# Fitting an antibody to a helical site on a DUF6455 protein

How can one binding surface suit aromatic rings, flexible methionines and charged groups at once? Nonpolar side chains need shelter from water, while polar ones need partners to replace the water they lose. That mixture confronts an antibody Fv at a largely helical site on a DUF6455 domain-containing protein from Hyphomicrobiales. All structures and binding outcomes here are computed predictions, not laboratory measurements.

Target sequence: MRIPDIFQRMTWRADLMEAMIRKLGLSGQIRHLRDTAQVMGNAAHRCLNCEQPDACQEWLARENSPRHPPGYCRNREFFERIIAETEADTRVSSSS

Starting Fv: VH: EVQLQQSGTVLARPGASVKMSCEASGYTFTRPWYHWLKKRPGQGLEWIGTIFELILKESYNQRFKGKAKLTAVTSTSTAYMELSSLTNEDSAVYYCTRQYISLLLQREETYWGQGTTLTVSS VL: DIQMTQTTSSLSASLGDRVTISCRASQDVEDWLTWYQQKPDGTVKLLIYYISRLYSGVPSRFSGSGSGTDYSLTISNLEQEDVANYFCQQLYSTPFTFGGGTKLEIK

Structure prediction before any mutation:
Amino acid sequence: MRIPDIFQRMTWRADLMEAMIRKLGLSGQIRHLRDTAQVMGNAAHRCLNCEQPDACQEWLARENSPRHPPGYCRNREFFERIIAETEADTRVSSSS
Amino acid sequence: EVQLQQSGTVLARPGASVKMSCEASGYTFTRPWYHWLKKRPGQGLEWIGTIFELILKESYNQRFKGKAKLTAVTSTSTAYMELSSLTNEDSAVYYCTRQYISLLLQREETYWGQGTTLTVSS
Amino acid sequence: DIQMTQTTSSLSASLGDRVTISCRASQDVEDWLTWYQQKPDGTVKLLIYYISRLYSGVPSRFSGSGSGTDYSLTISNLEQEDVANYFCQQLYSTPFTFGGGTKLEIK
Repeated sequence: MRIPDIFQRMTWRADLMEAMIRKLGLSGQIRHLRDTAQVMGNAAHRCLNCEQPDACQEWLARENSPRHPPGYCRNREFFERIIAETEADTRVSSSS
Repeated sequence: EVQLQQSGTVLARPGASVKMSCEASGYTFTRPWYHWLKKRPGQGLEWIGTIFELILKESYNQRFKGKAKLTAVTSTSTAYMELSSLTNEDSAVYYCTRQYISLLLQREETYWGQGTTLTVSS
Repeated sequence: DIQMTQTTSSLSASLGDRVTISCRASQDVEDWLTWYQQKPDGTVKLLIYYISRLYSGVPSRFSGSGSGTDYSLTISNLEQEDVANYFCQQLYSTPFTFGGGTKLEIK
């Protein structure tokens, strides 16, 4: 599918962000963030400025249950922080 | 399910400004676009412009640049359109739509408001 | 600007009929063609997106087809509830333009 207009390209890039969130299994954790609107706005701006959207789309198509985002992802630090918090919460819940 | 409620009928004089609202109820994770449309009798729908709620980015039809100003407040899920320097040509029904289209996720969600009637008369 | 043309402004048919509503674009809009239904009470619903994809909850008697500049909405086994105005929209390029609509009546 070609994405011919800047408007549709912005939608496509925001979709890649959403698809990455789902692929990494982070939807629940992100839903419960404080200031979700600002955090997601910042993440969207990083995706809108991404130089590798085609690679991202191909990665999303081929990966089944990745534990981490691809190295080129502009939101890598954001996603890794949430992944780490999720893993820490899982360990703590069984020891109390 | 999303419902869109638009503000009520407006009667205005030439030269005035009006600000209409479009409030969405219901929650989704989708990243919607709010579109504003103009409908005059005997004419098809015209796209006025769009605001992308996620980053509050606007895009306008050239015919409406300087006429329309789009804003949104994400905390209340409300989009606004201000029309300035009103003339008789601005008399119309104005629709707000909330739309999300994703090729990647193979999804579309499109919701229409009920319309706001604006009458400009001297 | 991409012009969207629905040359048939009204159409009358009988219950159980198959009807086809046409939409022509002034240039190729690729897959960015959408169909809407506006009921007599004014409510508008999405029927079909990406030319032929049926929106969730829309009866399977609705279908879409087309390519390039010529697109069609087909309603098979026409029912009384299908009395409505049907219009297309392209989402390929701004301004996002609409067809003028085709009003469907049951005789």

H: and L: mark the antibody's heavy and light chains, numbered sequentially, and unprefixed residues belong to the target. Each trial is compared with the parent sequence, the best design so far, and only improvements carry forward.

## H:Y27S + H:F29Y + H:L54S + L:F96L

Q: What follows from changing CDR-H1, CDR-H2 and CDR-L3 together?

A: Predicted affinity falls. In the parent sequence, H:Phe29 rests against Arg31, which H:Tyr27 grazes, while H:Leu54 meets Met40 and Ala44 and L:Phe96 meets Phe7. Lost nonpolar surface may matter, but the variant has no reliable pose to confirm it.

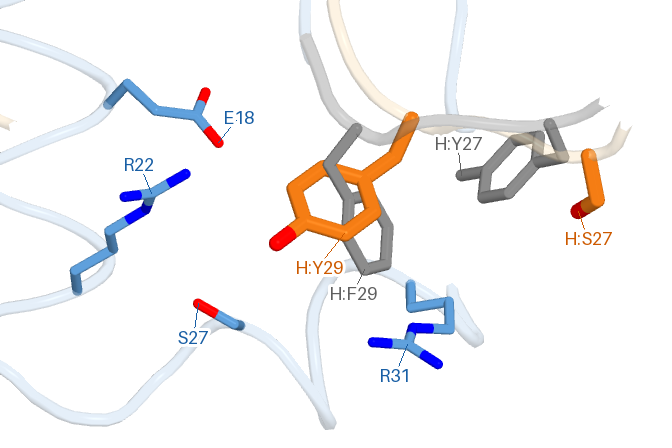
H:F29Y + H:Y27S, overlaid on the earlier pose near Glu18 and Arg31, with old side chains gray, new ones orange and target residues blue. Here and below, any dashes link polar atoms that lie close in one sampled model; some don't hold up in repeat predictions, and the text doesn't count them.

## H:L104K

Q: Can lysine replace this CDR-H3 leucine?

A: The variant is a poorer predicted binder. H:Leu104 lies against Asp15, Leu16 and Gln57. Lysine's placement is uncertain, but burying its charge beside Leu16 may cost more than pairing with Asp15 could repay.

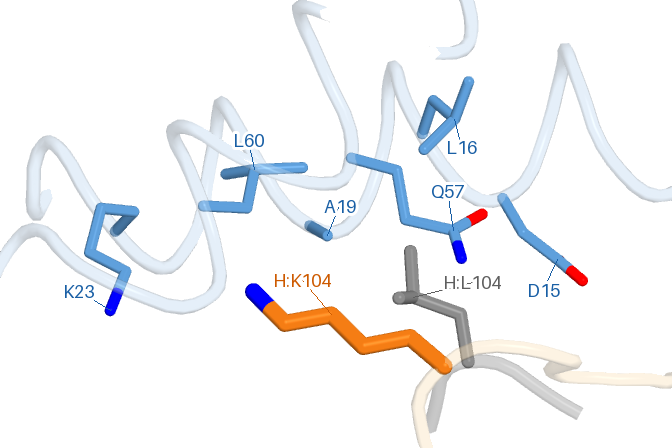
H:L104K, superimposed on the earlier pose beside Asp15, Leu16 and Gln57.

## H:R31Y

Q: What if a CDR-H1 arginine becomes tyrosine?

A: Predicted affinity is essentially unchanged, so arginine stays. The salt bridge from H:Arg31 to Glu18 gives way to a ring contact with Met17, and the two apparently offer similar value.

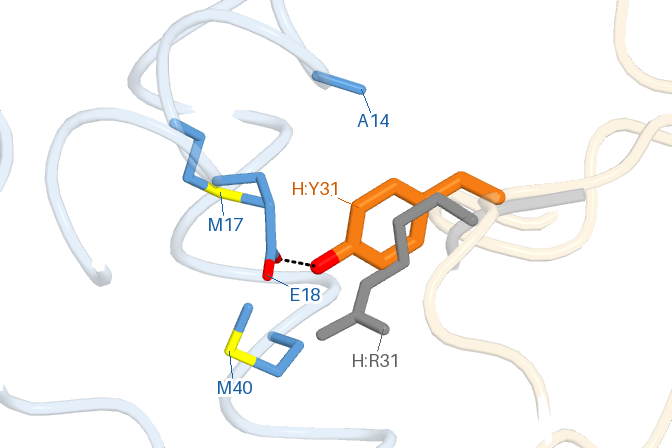
H:R31Y with Met17 and Glu18.

## H:Y100F + H:L104N

Q: How does CDR-H3 respond to losing a hydroxyl and gaining an amide?

A: The design ranks worse and cannot be placed with confidence. H:Tyr100 only brushes Asp15, whereas H:Leu104 is more fully engaged. Asparagine, like lysine, may be too polar beside Leu16, though neither change is isolated here.

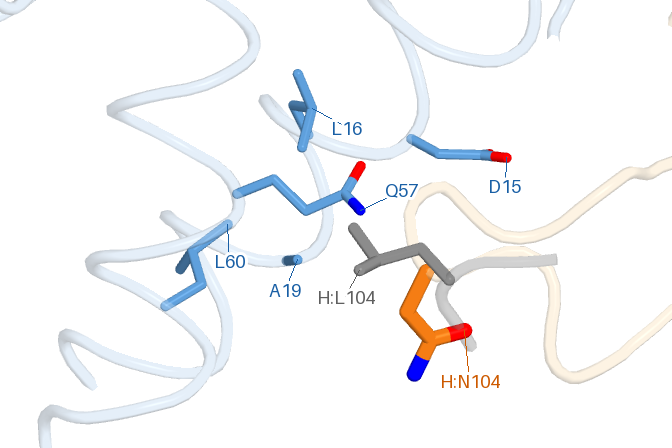
H:L104N, laid over the earlier pose near Asp15 and Leu16.

## H:Y100G + L:T94K

Q: What do glycine in CDR-H3 and lysine in CDR-L3 bring?

A: They are predicted to destabilize the complex greatly, and no dependable pose emerges. Glycine might loosen the loop where H:Tyr100 skims Asp15. Lysine might disturb the backbone hydrogen bond from L:Thr94 to Asp5.

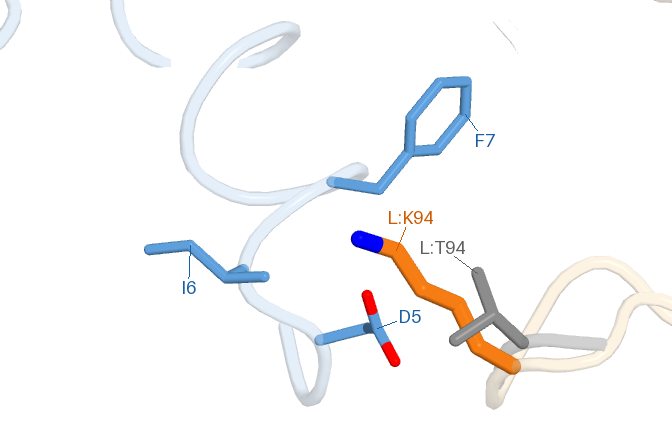
L:T94K, overlaid on the earlier pose with Asp5, Ile6 and Phe7.

## L:F96W

Q: Does a larger ring in CDR-L3 make a difference?

A: The variant ranks about level and is not kept. Tryptophan contacts Phe7 as phenylalanine does, so its extra surface seems to add little.

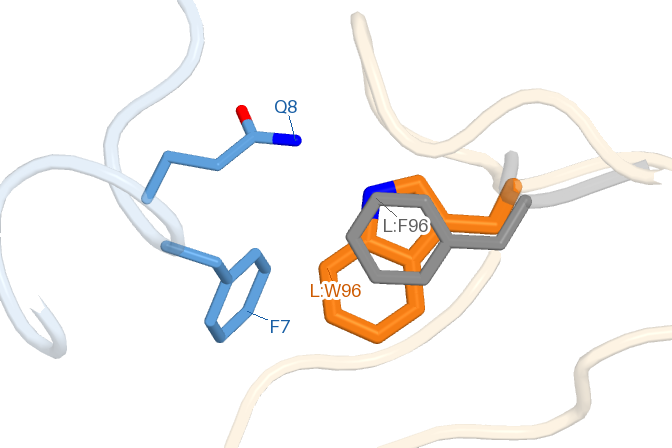
L:F96W beside Phe7 and Gln8.

## H:L54S

Q: What does this CDR-H2 serine do alone?

A: The design is predicted to bind more weakly. Its pose is unresolved, but a small polar group is a plausible mismatch for Met40 and Ala44, which H:Leu54 covers. This change could account for the first trial's loss.

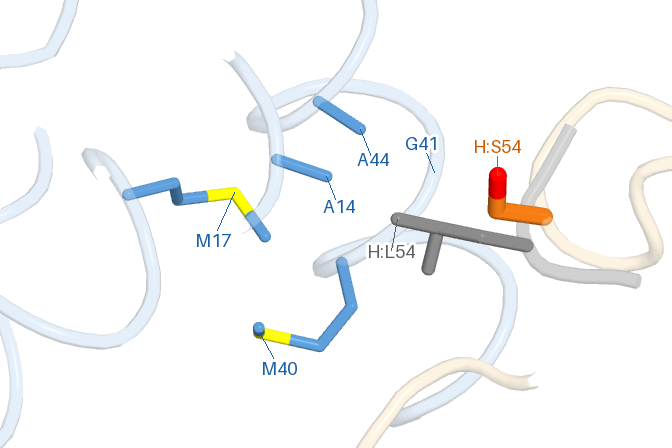
H:L54S, superimposed on the earlier pose near Met40 and Ala44.

## H:W33V + H:S102Y + L:D31M + L:T94H

Q: What happens with changes to the first and third CDRs of both chains?

A: Predicted affinity drops, with no trustworthy pose. H:Trp33 touches Phe7 and Met10 and hydrogen-bonds to Thr11, a role valine is probably too small to fill. Also at stake are H:Ser102's bond to Asp15, L:Asp31's contact with Met1 and L:Thr94's backbone bond to Asp5.

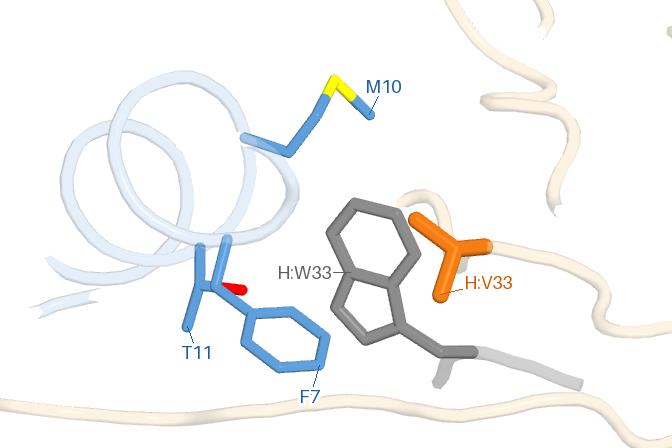
H:W33V with Phe7, Met10 and Thr11.

## H:L54G

Q: And if this CDR-H2 position has no side chain?

A: This is a poorer predicted binder, again without a settled pose. Glycine and serine both remove leucine's branched hydrocarbon, suggesting that Met40 and Ala44 need nonpolar cover.

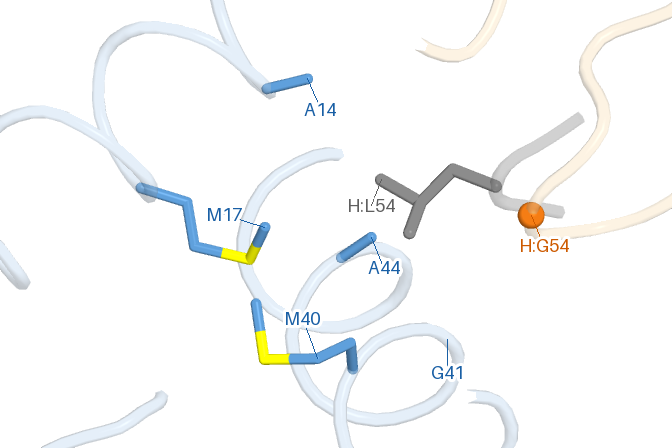
H:L54G, laid over the earlier pose by Met40, Gly41 and Ala44.

## H:I55V + H:K57I + H:S59D + L:F96Y

Q: How do three CDR-H2 changes fare alongside a CDR-L3 tyrosine?

A: Predicted affinity rises sharply, and this becomes the parent sequence. H:Ile55 touched Met10 and His45, whereas H:Val55 nestles against Ala44, His45 and Leu48, its backbone hydrogen-bonding to His45. H:Ile57 keeps lysine's Met10 contact without the charge and adds His45.

L:Tyr96 retains Phe7 and gains a hydrogen bond to Asp5. H:Asp59 grazes Ile6, where serine had no steady partner, and H:Ile101 now reaches Phe7. Better nonpolar fit and new hydrogen bonds probably help, but no single change can take the credit.

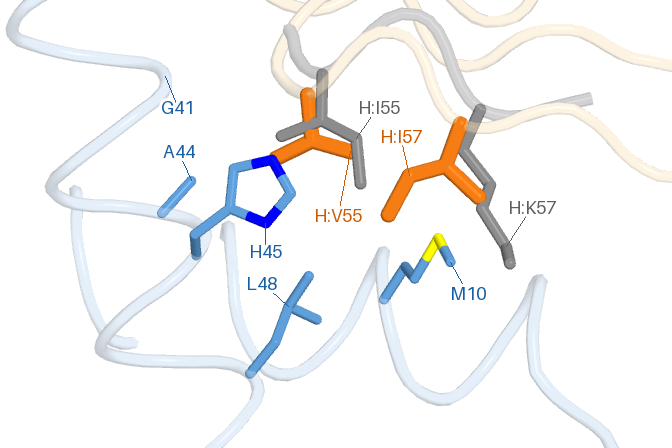
H:I55V + H:K57I among Met10, Ala44, His45 and Leu48.

## H:I101Q + L:D31R

Q: What comes of an amide in CDR-H3 and a charge reversal in CDR-L1?

A: The pair is predicted to stabilize the complex and is carried forward. H:Gln101 keeps isoleucine's Thr11 contact but trades Phe7 for a hydrogen bond to Gln8. H:Asp59 and L:Thr94 now meet Phe7, while H:Leu103 leaves Thr11. Neither residue at L:31 holds a steady contact, so glutamine is the likelier, though unproven, cause.

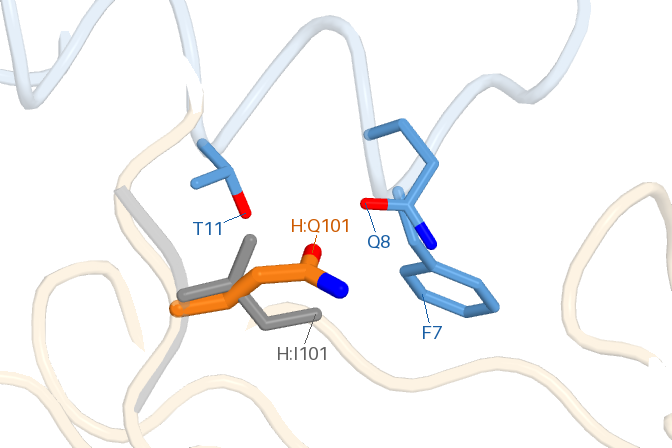
H:I101Q with Phe7, Gln8 and Thr11.

## H:R31K + H:I57V + H:D59V + L:S93H

Q: What is the effect of changing CDR-H1, CDR-H2 and CDR-L3 in this parent sequence?

A: The variant ranks far worse, and its pose is uncertain. H:Arg31 now forms salt bridges with both Asp15 and Glu18, which lysine may span less well. Valine shortens H:Ile57's reach toward Met10 and His45. H:Asp59 by Phe7 and L:Ser93 near Asp5 also change, so the cause stays open.

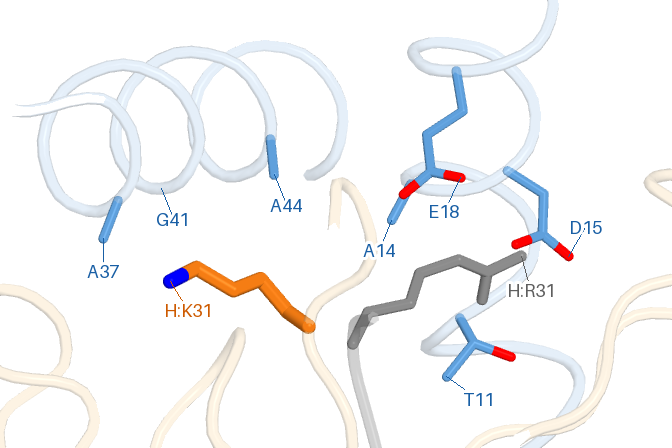
H:R31K near Ala14, Asp15 and Glu18.

## H:W33H + H:S102R

Q: Do histidine in CDR-H1 and arginine in CDR-H3 suit the site?

A: Predicted affinity falls steeply, leaving no credible pose. Histidine is more polar than H:Trp33 and may suit Phe7 poorly. Arginine could attract Asp15, yet may be too bulky where H:Ser102 makes its hydrogen bond.

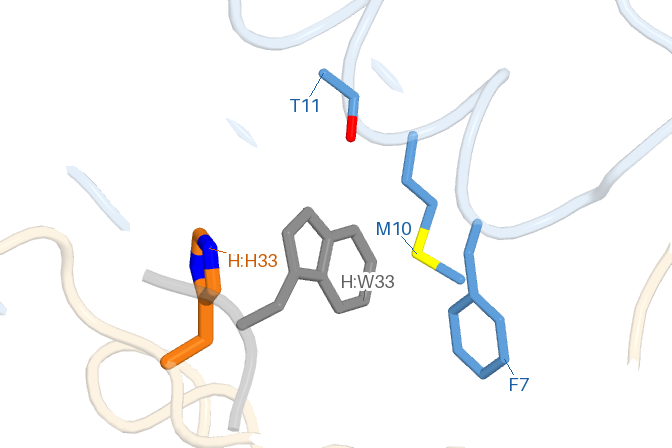
H:W33H, overlaid on the earlier pose with Phe7, Met10 and Thr11.

## H:V55R + H:I57F + L:L91S + L:S93H

Q: What if CDR-H2 takes larger side chains while CDR-L3 changes twice?

A: The design is predicted to bind much more weakly and cannot be reliably positioned. Arginine and phenylalanine may crowd the surface around His45 that valine and isoleucine fit. L:Leu91's backbone bond to Gln8 and L:Ser93's slight touch on Asp5 could also suffer.

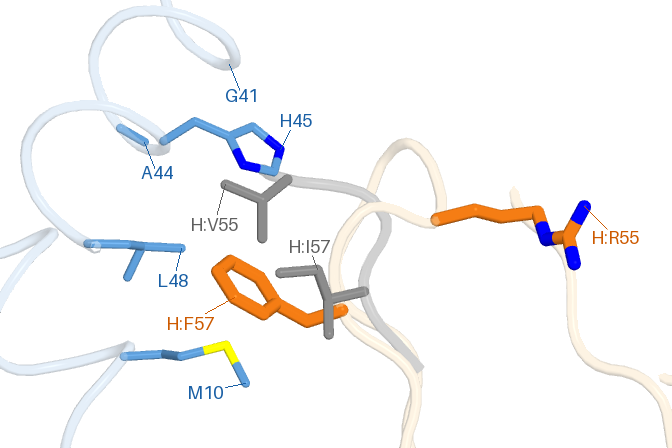
H:I57F + H:V55R, superimposed on the earlier pose near Met10, His45 and Leu48.

## H:L54F + H:I57G + H:L104M + L:S93T

Q: How do four uncharged replacements in CDR-H2, CDR-H3 and CDR-L3 perform?

A: They give a far poorer predicted binder with no clear pose. Glycine removes the side chain covering Met10 and His45, and phenylalanine may overfill the space by Met40. Methionine replaces H:Leu104, now against Trp12 and Asp15, and threonine adds bulk near Asp5. Their effects cannot be separated.

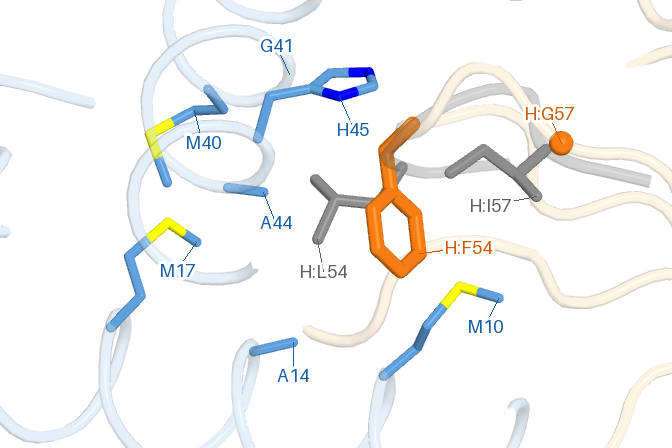
H:L54F + H:I57G, laid over the earlier pose by Met10, Met40 and His45.

## H:W33F

Q: Can phenylalanine stand in for the CDR-H1 tryptophan?

A: Predicted affinity rises, giving a new parent sequence. H:Phe33 keeps the Phe7 contact but gives up Met10 and the hydrogen bond to Thr11. H:Gln101 now bonds to Thr11, and L:Thr94 regains its backbone bond to Asp5. A compact nonpolar ring may cover Phe7 while letting its neighbors settle.

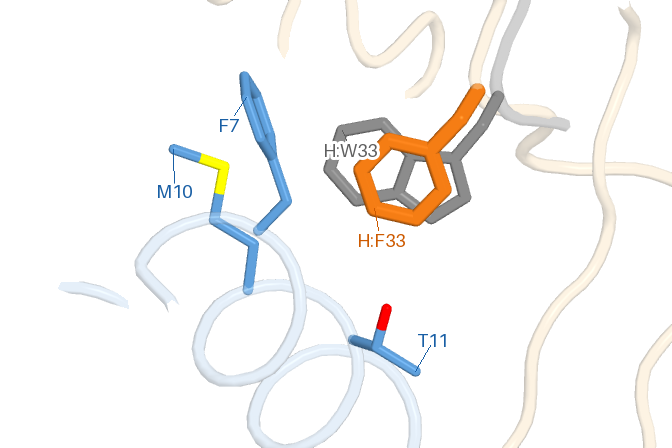
H:W33F beside Phe7, Met10 and Thr11.

## H:V55I + H:D59S + H:Q101M + L:W32F

Q: What results from two CDR-H2 reversions plus changes in CDR-H3 and CDR-L1?

A: The variant ranks worse. H:Ile55 shifts toward Met10 and Gly41, keeping Ala44 but losing Leu48 and the His45 bond. H:Met101 touches Thr11 without glutamine's hydrogen bonds, and L:Thr94 loses its bond to Asp5. H:Ser59 still meets Phe7, L:Phe32 still meets Gln8, and H:Leu103 gains Gln8. The lost hydrogen bonds are a plausible cause.

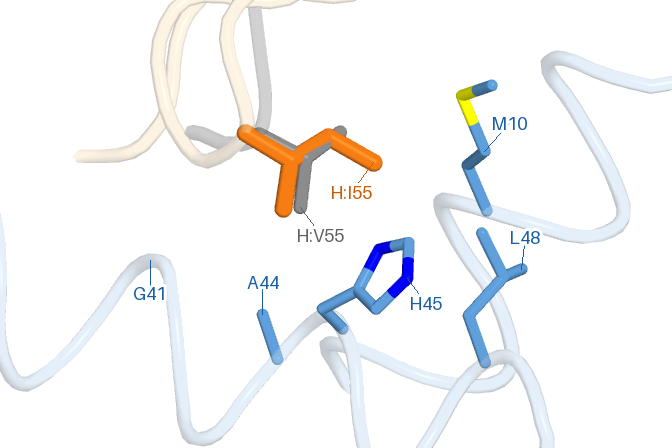
H:V55I among Met10, Gly41, Ala44, His45 and Leu48.

## What this target wants from a binder

The best design carries H:W33F + H:I55V + H:K57I + H:S59D + H:I101Q + L:D31R + L:F96Y. It is a far better predicted binder than the start, with a confidently modelled interface.

Final Fv: VH: EVQLQQSGTVLARPGASVKMSCEASGYTFTRPFYHWLKKRPGQGLEWIGTIFELVLIEDYNQRFKGKAKLTAVTSTSTAYMELSSLTNEDSAVYYCTRQYQSLLLQREETYWGQGTTLTVSS VL: DIQMTQTTSSLSASLGDRVTISCRASQDVERWLTWYQQKPDGTVKLLIYYISRLYSGVPSRFSGSGSGTDYSLTISNLEQEDVANYFCQQLYSTPYTFGGGTKLEIK

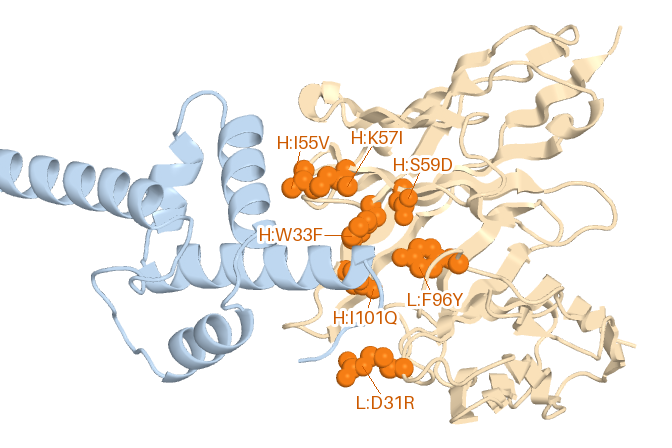
The final complex, with the target pale blue, the binder pale orange and side chains that differ from the start as orange spheres.

The predictions favor nonpolar rings around Phe7, with phenylalanine at H:33 and tyrosine at L:96, which also bonds to Asp5. Across Met10, Met40, Ala44, His45 and Leu48, they favor the aliphatic set of H:Leu54, H:Val55 and H:Ile57. Leucine also suits H:104, beside Trp12 and Asp15.

The favored polar partners are H:Gln101 for Gln8 and Thr11, H:Ser102 for Asp15, and H:Arg31 for Asp15 and Glu18, although tyrosine matched that arginine early on. Backbone bonds from H:55, H:103, H:104, L:91 and L:94 suggest preserving loop shape.

The clearest things to avoid are serine or glycine at H:54 and lysine at H:104, each of which lowers predicted affinity alone. Valine or histidine at H:33, and bulky residues at H:55, H:57 or H:102, appear only in combinations that rank worse, so those warnings are more tentative.